Side-chain replacements in a minibinder against an AlpA family phage regulatory protein

The target, a bacterial AlpA family phage regulatory protein: MSTTSIIPTPEQRLKILHVYGEKGDRLVREKERKYITTISRSTAWKLEKAGKFPRRKSLGAKSCGWLLSDLLYWINKK

The starting minibinder, 75 residues long: MPDYYKKFLELAKRKGKKREIKALKEVRKHISKKEFNKLLRKYFLEARDEGFNEEFAMFLAFYDVQKAVRKALNQ

In silico complex, binder last:
Amino acid sequence: MSTTSIIPTPEQRLKILHVYGEKGDRLVREKERKYITTISRSTAWKLEKAGKFPRRKSLGAKSCGWLLSDLLYWINKK
Amino acid sequence: MPDYYKKFLELAKRKGKKREIKALKEVRKHISKKEFNKLLRKYFLEARDEGFNEEFAMFLAFYDVQKAVRKALNQ
């Protein structure tokens, strides 16, 4: 069975963040998400709906974001 | 057989990874180049099997080498 996960395991998160020099995880908003992933808002939305992009997390009241480690994982997969 | 030490150093220099270059010097104080190449190759292939691109897989592999050396030294 395929093990192509869209998000990293907890161990992978720690390694990925360390390699990028990040002290910890954080939520990333749309503008920075676009900078990190280099894909348009509409492309990210379509991929998320198709289960091929990390799901957004609620930041409360009308805002959302992505885990930095989820985005860094996604951009470094083949 | 590829020289994984050379490949990693060249990659780290090309990407401006000064922290990793310093860390490489420290790791090499504790294990031979031959041992380093064996460990880095092992972890690199594991990261590639997990689906990571070649360059990122190298940096993930180096993290694992550092961890293995620290564990051996009880740090």

Nothing here has been assayed; all structures and effects on binding are computed predictions.

The site spans two stretches of the target, one running from Glu11 to Tyr20 and the other from Tyr73 to Lys78. On binder helix 4, Phe56, Phe59, Leu60 and Tyr63 cover the target surface around Lys15, Ile16, His18 and Val19, while Asp64 forms a salt bridge with target Lys15. In the preceding binder loop, Gly51 and Asn53 hydrogen-bond to the target backbone, and Phe52 touches both stretches. Binder Arg19 and Glu50 add further hydrogen bonds. Each candidate is made from and compared with the parent sequence, meaning the best design up to that point.

1. As a variant of the parent sequence, F59A is a weaker predicted binder. Alanine still touches target Val19 from helix 4, but presumably covers it less fully than the phenyl ring does. Binder Arg19 also loses its hydrogen bond to the backbone of target His18.

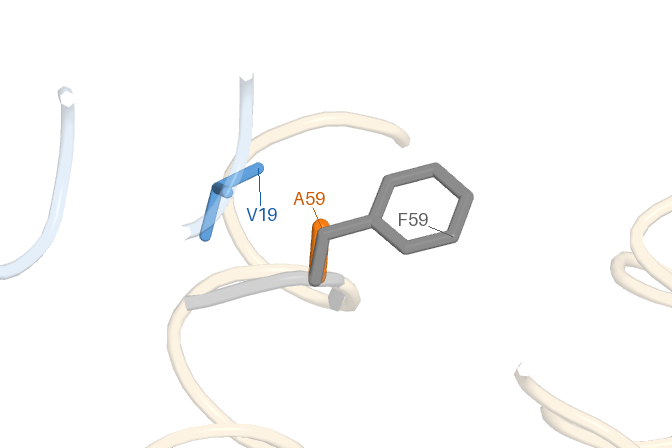
F59A beside target Val19, with the old side chain in gray, the new one in orange and the target residue in blue. Throughout, dashed lines are the polar contacts of just the one model drawn; a bond that most other predictions lack is treated as absent in the text.

2. Swap in R48H, E50L, F52T and F59E, and predicted binding ends up far weaker, with no reliable placement on the target. Leucine cannot make the hydrogen bond from binder Glu50 to target Gln12, threonine removes the loop's aromatic ring, and glutamate brings a charge toward target Val19. Any of these could outweigh relieving the like-charge pairing of binder Arg48 with target Lys78.

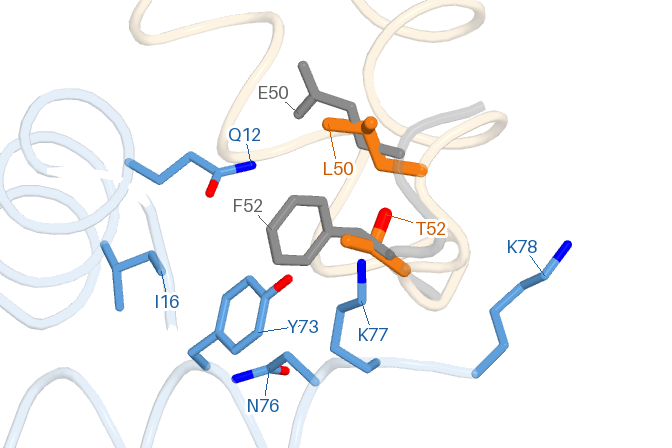
F52T and E50L laid onto the parent's pose, with target Gln12, Ile16, Tyr73 and Asn76 to Lys78.

3. Here E50A with F52V sharply lowers predicted binding and leaves the bound arrangement uncertain. In the parent sequence, Glu50 bonds to target Gln12 and Phe52 rests against target Ile16, Tyr73, Asn76 and Lys77. The shorter side chains probably cannot reach these partners, though their effects cannot be separated.

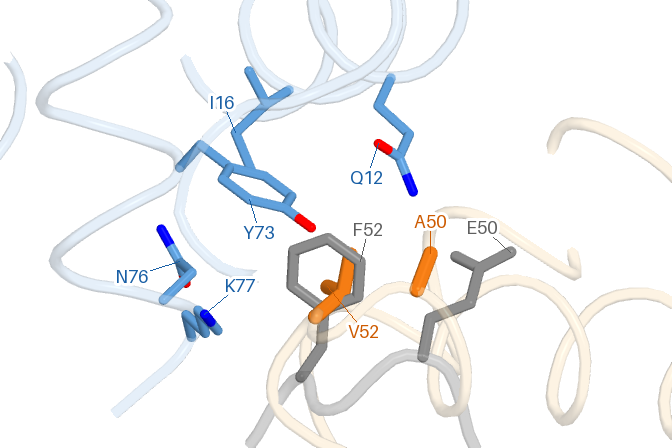
F52V and E50A with target Gln12, Ile16, Tyr73, Asn76 and Lys77.

4. The candidate carrying R19H, E20V, F52V and L60Y is predicted to be a far weaker binder than its parent. No dependable complex emerges. Besides altering helix 2, it again removes the binder's Phe52 ring, and tyrosine may be too bulky where binder Leu60 meets target Lys15 and Ile16.

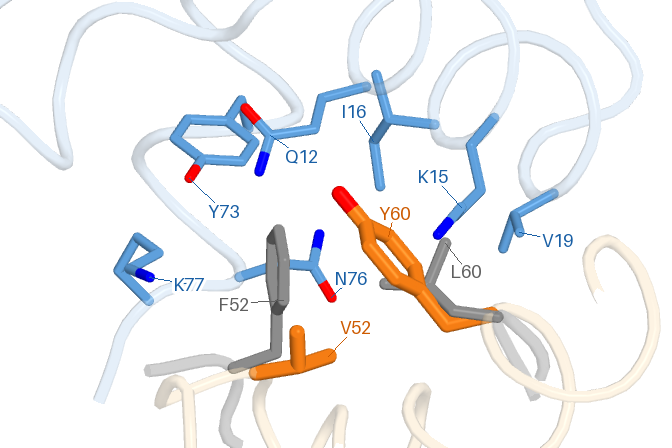
L60Y and F52V among target residues including Lys15, Ile16, Tyr73 and Asn76.

5. With R19L and Y63W swapped in, the binder ends up weaker in the prediction. Tryptophan keeps the tyrosine's contacts with target Lys15 and His18, but leucine gives up the arginine's hydrogen bond to the His18 backbone. Target Val19 now touches binder Leu60 instead of Phe59, suggesting that helix 4 sits a little differently.

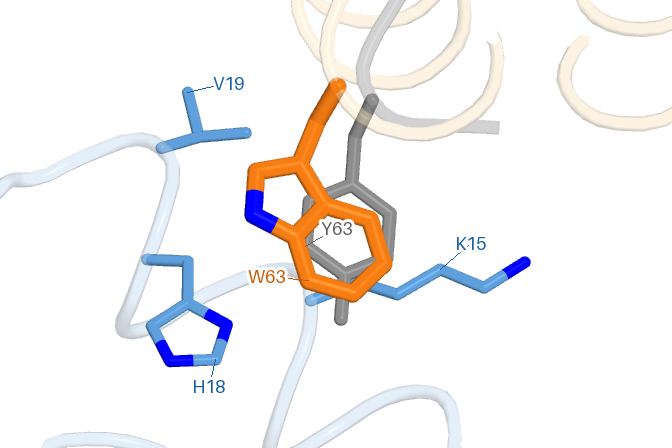
Y63W with target Lys15, His18 and Val19.

6. Here G51V alone greatly lowers computed binding, and the binder has no well-defined position. Its Gly51 normally pairs backbone to backbone with target Lys78. Glycine allows turns that branched residues resist, so valine probably distorts the loop or crowds the target.

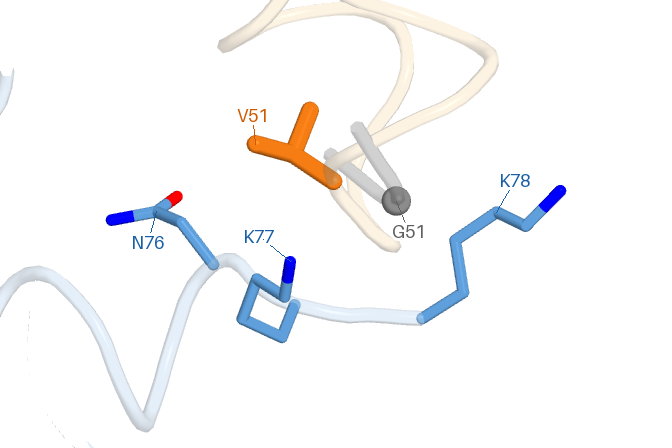
G51V laid onto the parent's pose, beside target Asn76, Lys77 and Lys78.

7. As a variant of the parent sequence, A12I with F56M is expected to bind more weakly. Binder position 12 makes no lasting target contact in either form. Methionine keeps the ring's contacts with target Val19, Tyr20 and Asn76 but loses Ile16, a plausible though unisolated cause. Binder Phe52 gains contact with target Gln12, while binder Asp64 comes near the like charge of target Glu11.

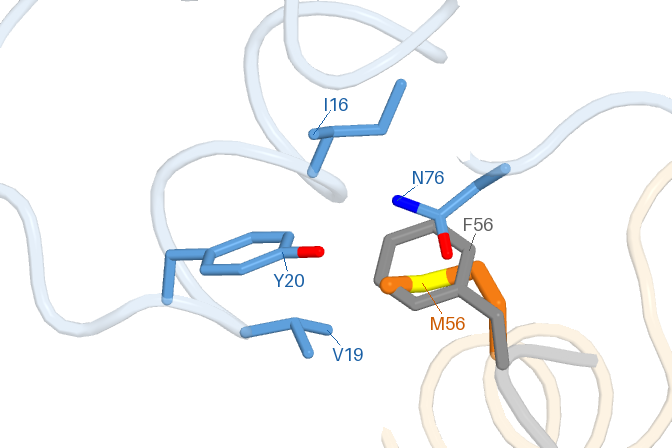
F56M with target Ile16, Val19, Tyr20 and Asn76.

8. Swap in R48D, G51I, F56M and F59Y, and modelled binding ends up far weaker, without a trustworthy docked structure. Aspartate might suit target Lys78, but two rings facing target Val19 change as well, and the loop glycine becomes a branched residue. By analogy with G51V, that last replacement could be sufficient.

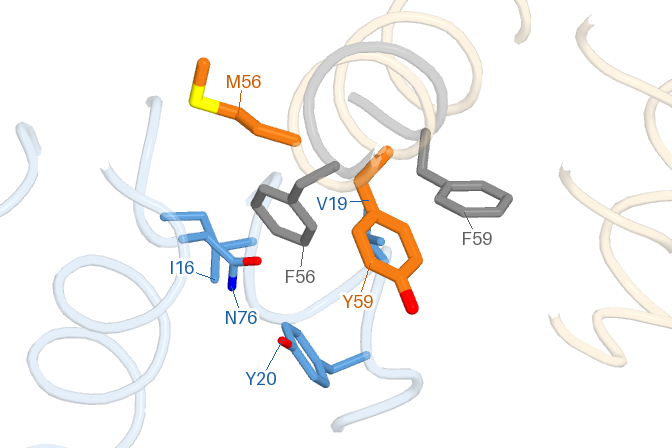
F56M and F59Y laid onto the parent's pose, with target Ile16, Val19, Tyr20 and Asn76.

9. Here F59I lowers predicted binding by a wide margin, leaving no convincing fit. Since even alanine preserves the contact with target Val19, hydrophobicity alone seems insufficient at this position. Isoleucine branches close to the backbone and may fit poorly in this part of helix 4.

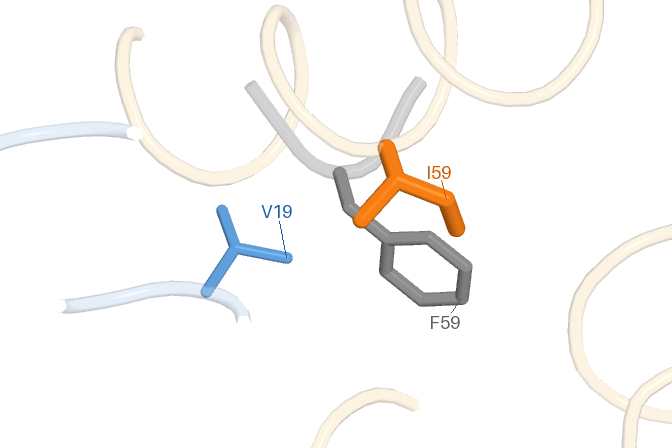
F59I beside target Val19.

10. The candidate with K17E and K33R is a stronger predicted binder and becomes the parent sequence. Binder Lys17 only grazes target Val19, and neither new residue holds a target contact. Binder Phe52 trades target Lys77 for Gln12, while binder Arg19 and Phe59 lose their respective contacts with target His18 and Val19. These changes do not explain the gain.

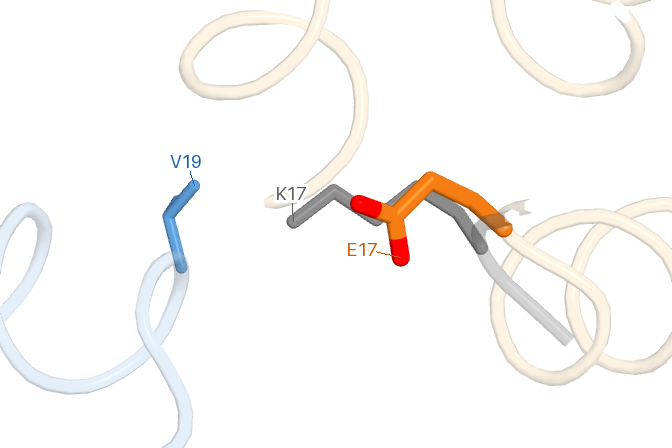
K17E beside target Val19.

11. Swap in E20F and the design ends up a stronger predicted binder, so the replacement is carried forward. The glutamate on helix 2 has no stable target contact, whereas phenylalanine lies against target Val19, probably extending the nonpolar cover around it. Binder Arg19 and Phe59 recover their contacts, and Phe52 returns from target Gln12 to Lys77.

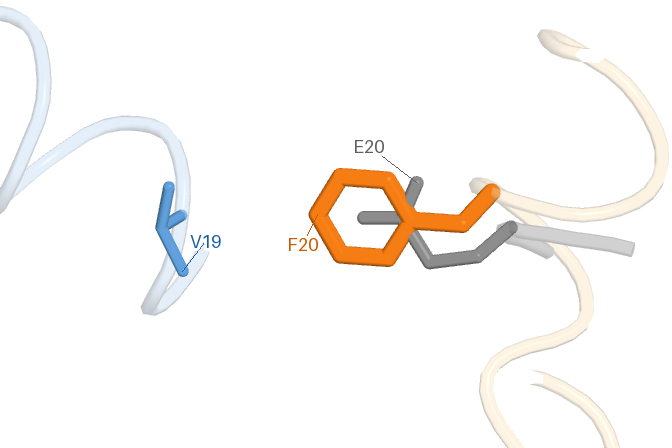
E20F beside target Val19.

12. Here F20W, E50K, F52N and Q66R together steeply lower computed binding, and the complex cannot be placed reliably. Asparagine substitutes a small polar group for the ring against target Tyr73, Asn76 and Lys77, and lysine puts a positive charge near target Lys77. Both look unfavorable, although the other two replacements may contribute.

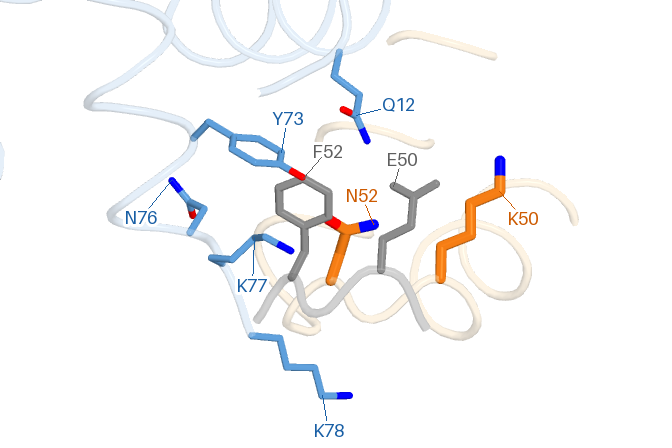
F52N and E50K with target Gln12, Tyr73 and Asn76 to Lys78.

13. As a variant of the parent sequence, N53T with F56Y is a far weaker predicted binder. Threonine stays engaged with target Asn76 but loses a hydrogen bond to its backbone. Tyrosine lacks the phenylalanine's contact with target Tyr20, perhaps because its hydroxyl is hard to accommodate. Binder Glu50, Phe52 and Leu60 also disengage from target Gln12, Asn76 and Ile16, respectively, suggesting a wider disturbance.

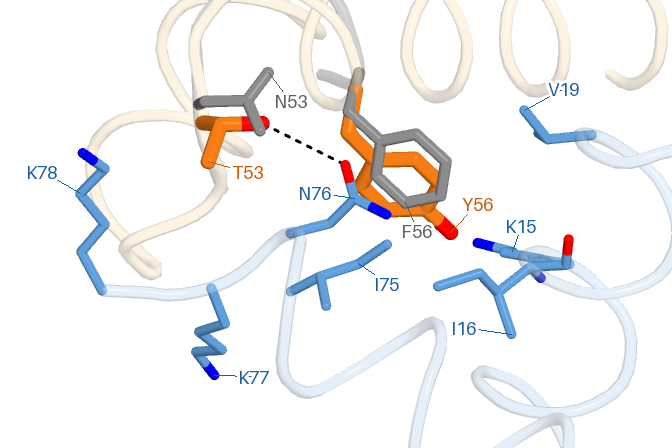
F56Y and N53T among target residues including Ile16, Val19 and Asn76.

14. With Q66E swapped in, modelled binding ends up weaker. Either side chain only brushes target His18, but neighboring binder Lys67 loses a salt bridge with target Glu11. The new carboxylate may compete for that lysine.

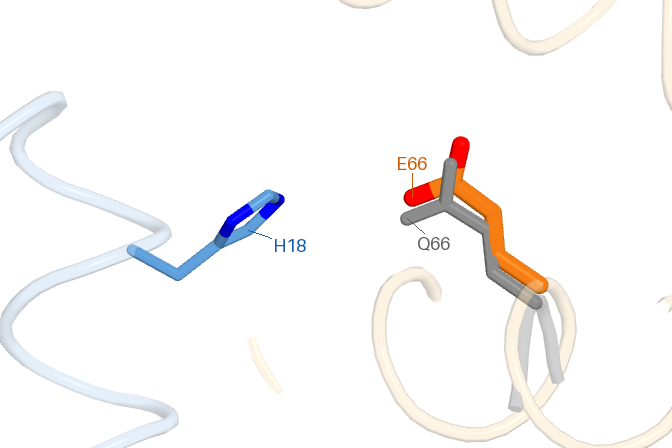
Q66E beside target His18.

15. Here R19T, E50T, F52I and Y63S greatly lower predicted binding, with no credible bound orientation. All four side chains shrink. This probably sacrifices both the hydrogen bonding of binder Arg19 and Glu50 and the aromatic packing against target Tyr73, Lys15 and His18.

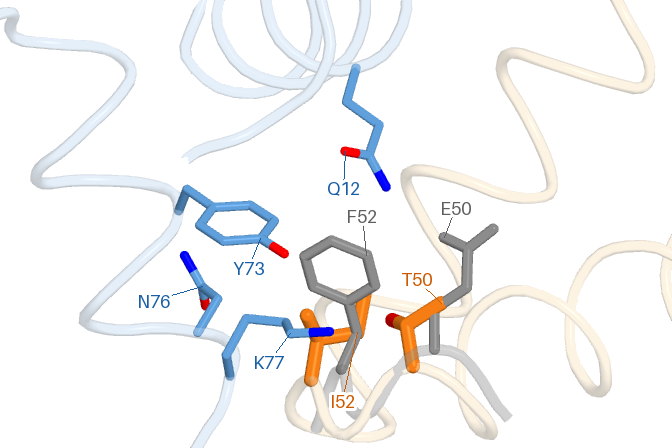
F52I and E50T laid onto the parent's pose, with target Gln12, Tyr73, Asn76 and Lys77.

16. The candidate with K7L, L40F, A47S and D64E is predicted to be a far stronger binder, and all four replacements are kept. Of these positions only 64 touches the target: glutamate retains the salt bridge to target Lys15, loses the packing against it and remains near target Glu11. Binder Glu50 gains a salt bridge to the same lysine, and the backbone of binder Arg48 bonds to target Lys78. Meanwhile, binder Arg19 loses its bond to target His18, Phe52 leaves target Lys77, and Asn53 drops a bond to target Asn76. Better charge pairing may explain the gain, as may changes within the binder's fold, but no single replacement can be credited.

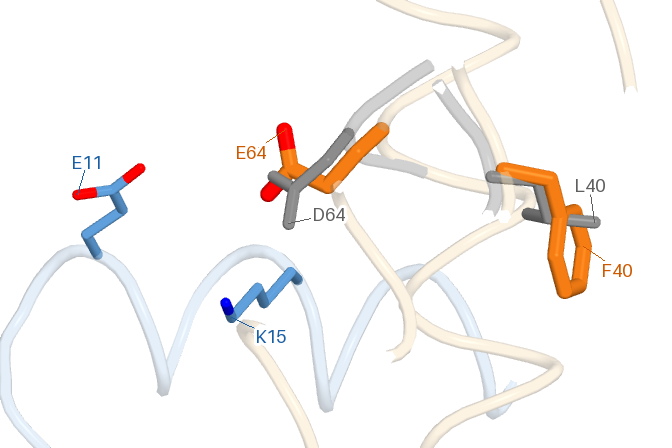
D64E and L40F with target Glu11 and Lys15.

The best design is candidate 16, which carries K7L, K17E, E20F, K33R, L40F, A47S and D64E. It has a confidently modelled interface and is predicted to bind far better than the starting design.

Its sequence: MPDYYKLFLELAKRKGEKRFIKALKEVRKHISRKEFNKLFRKYFLESRDEGFNEEFAMFLAFYEVQKAVRKALNQ

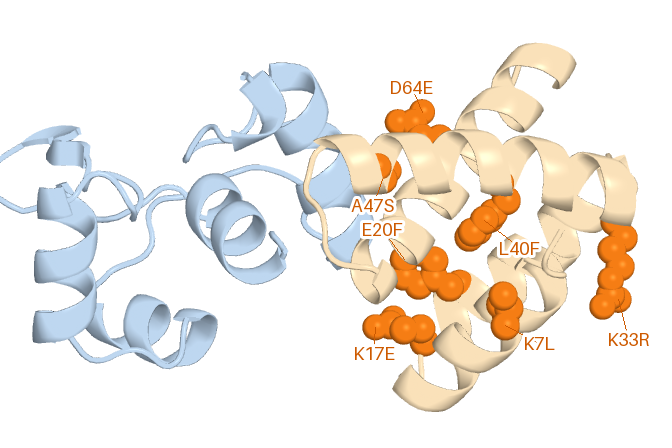
The final complex, with the target in pale blue, the binder in pale orange and side chains that differ from the start as orange spheres.

The predictions favor a binder that covers target Ile16, Val19 and Tyr20 with nonpolar rings. Phenylalanine is the preferred residue among those tried at binder positions 20, 56 and 59, with single replacements supporting this at 20 and 59. Binder Leu60 and Tyr63 continue that surface over target Lys15 and His18, and Arg19 reaches the target backbone. In the best design, glutamates at binder positions 50 and 64 pair with target Lys15.

Against target Tyr73 to Lys78, the predictions favor an intact binder loop: glycine at 51 for the turn, phenylalanine at 52 for packing and asparagine at 53 for hydrogen bonding. Every candidate lacking Phe52 fares far worse, although each also carries other replacements. The clearest things to avoid in the binder are a branched residue at 51, alanine or isoleucine at 59, glutamate at 66, and the combination of Thr53 with Tyr56.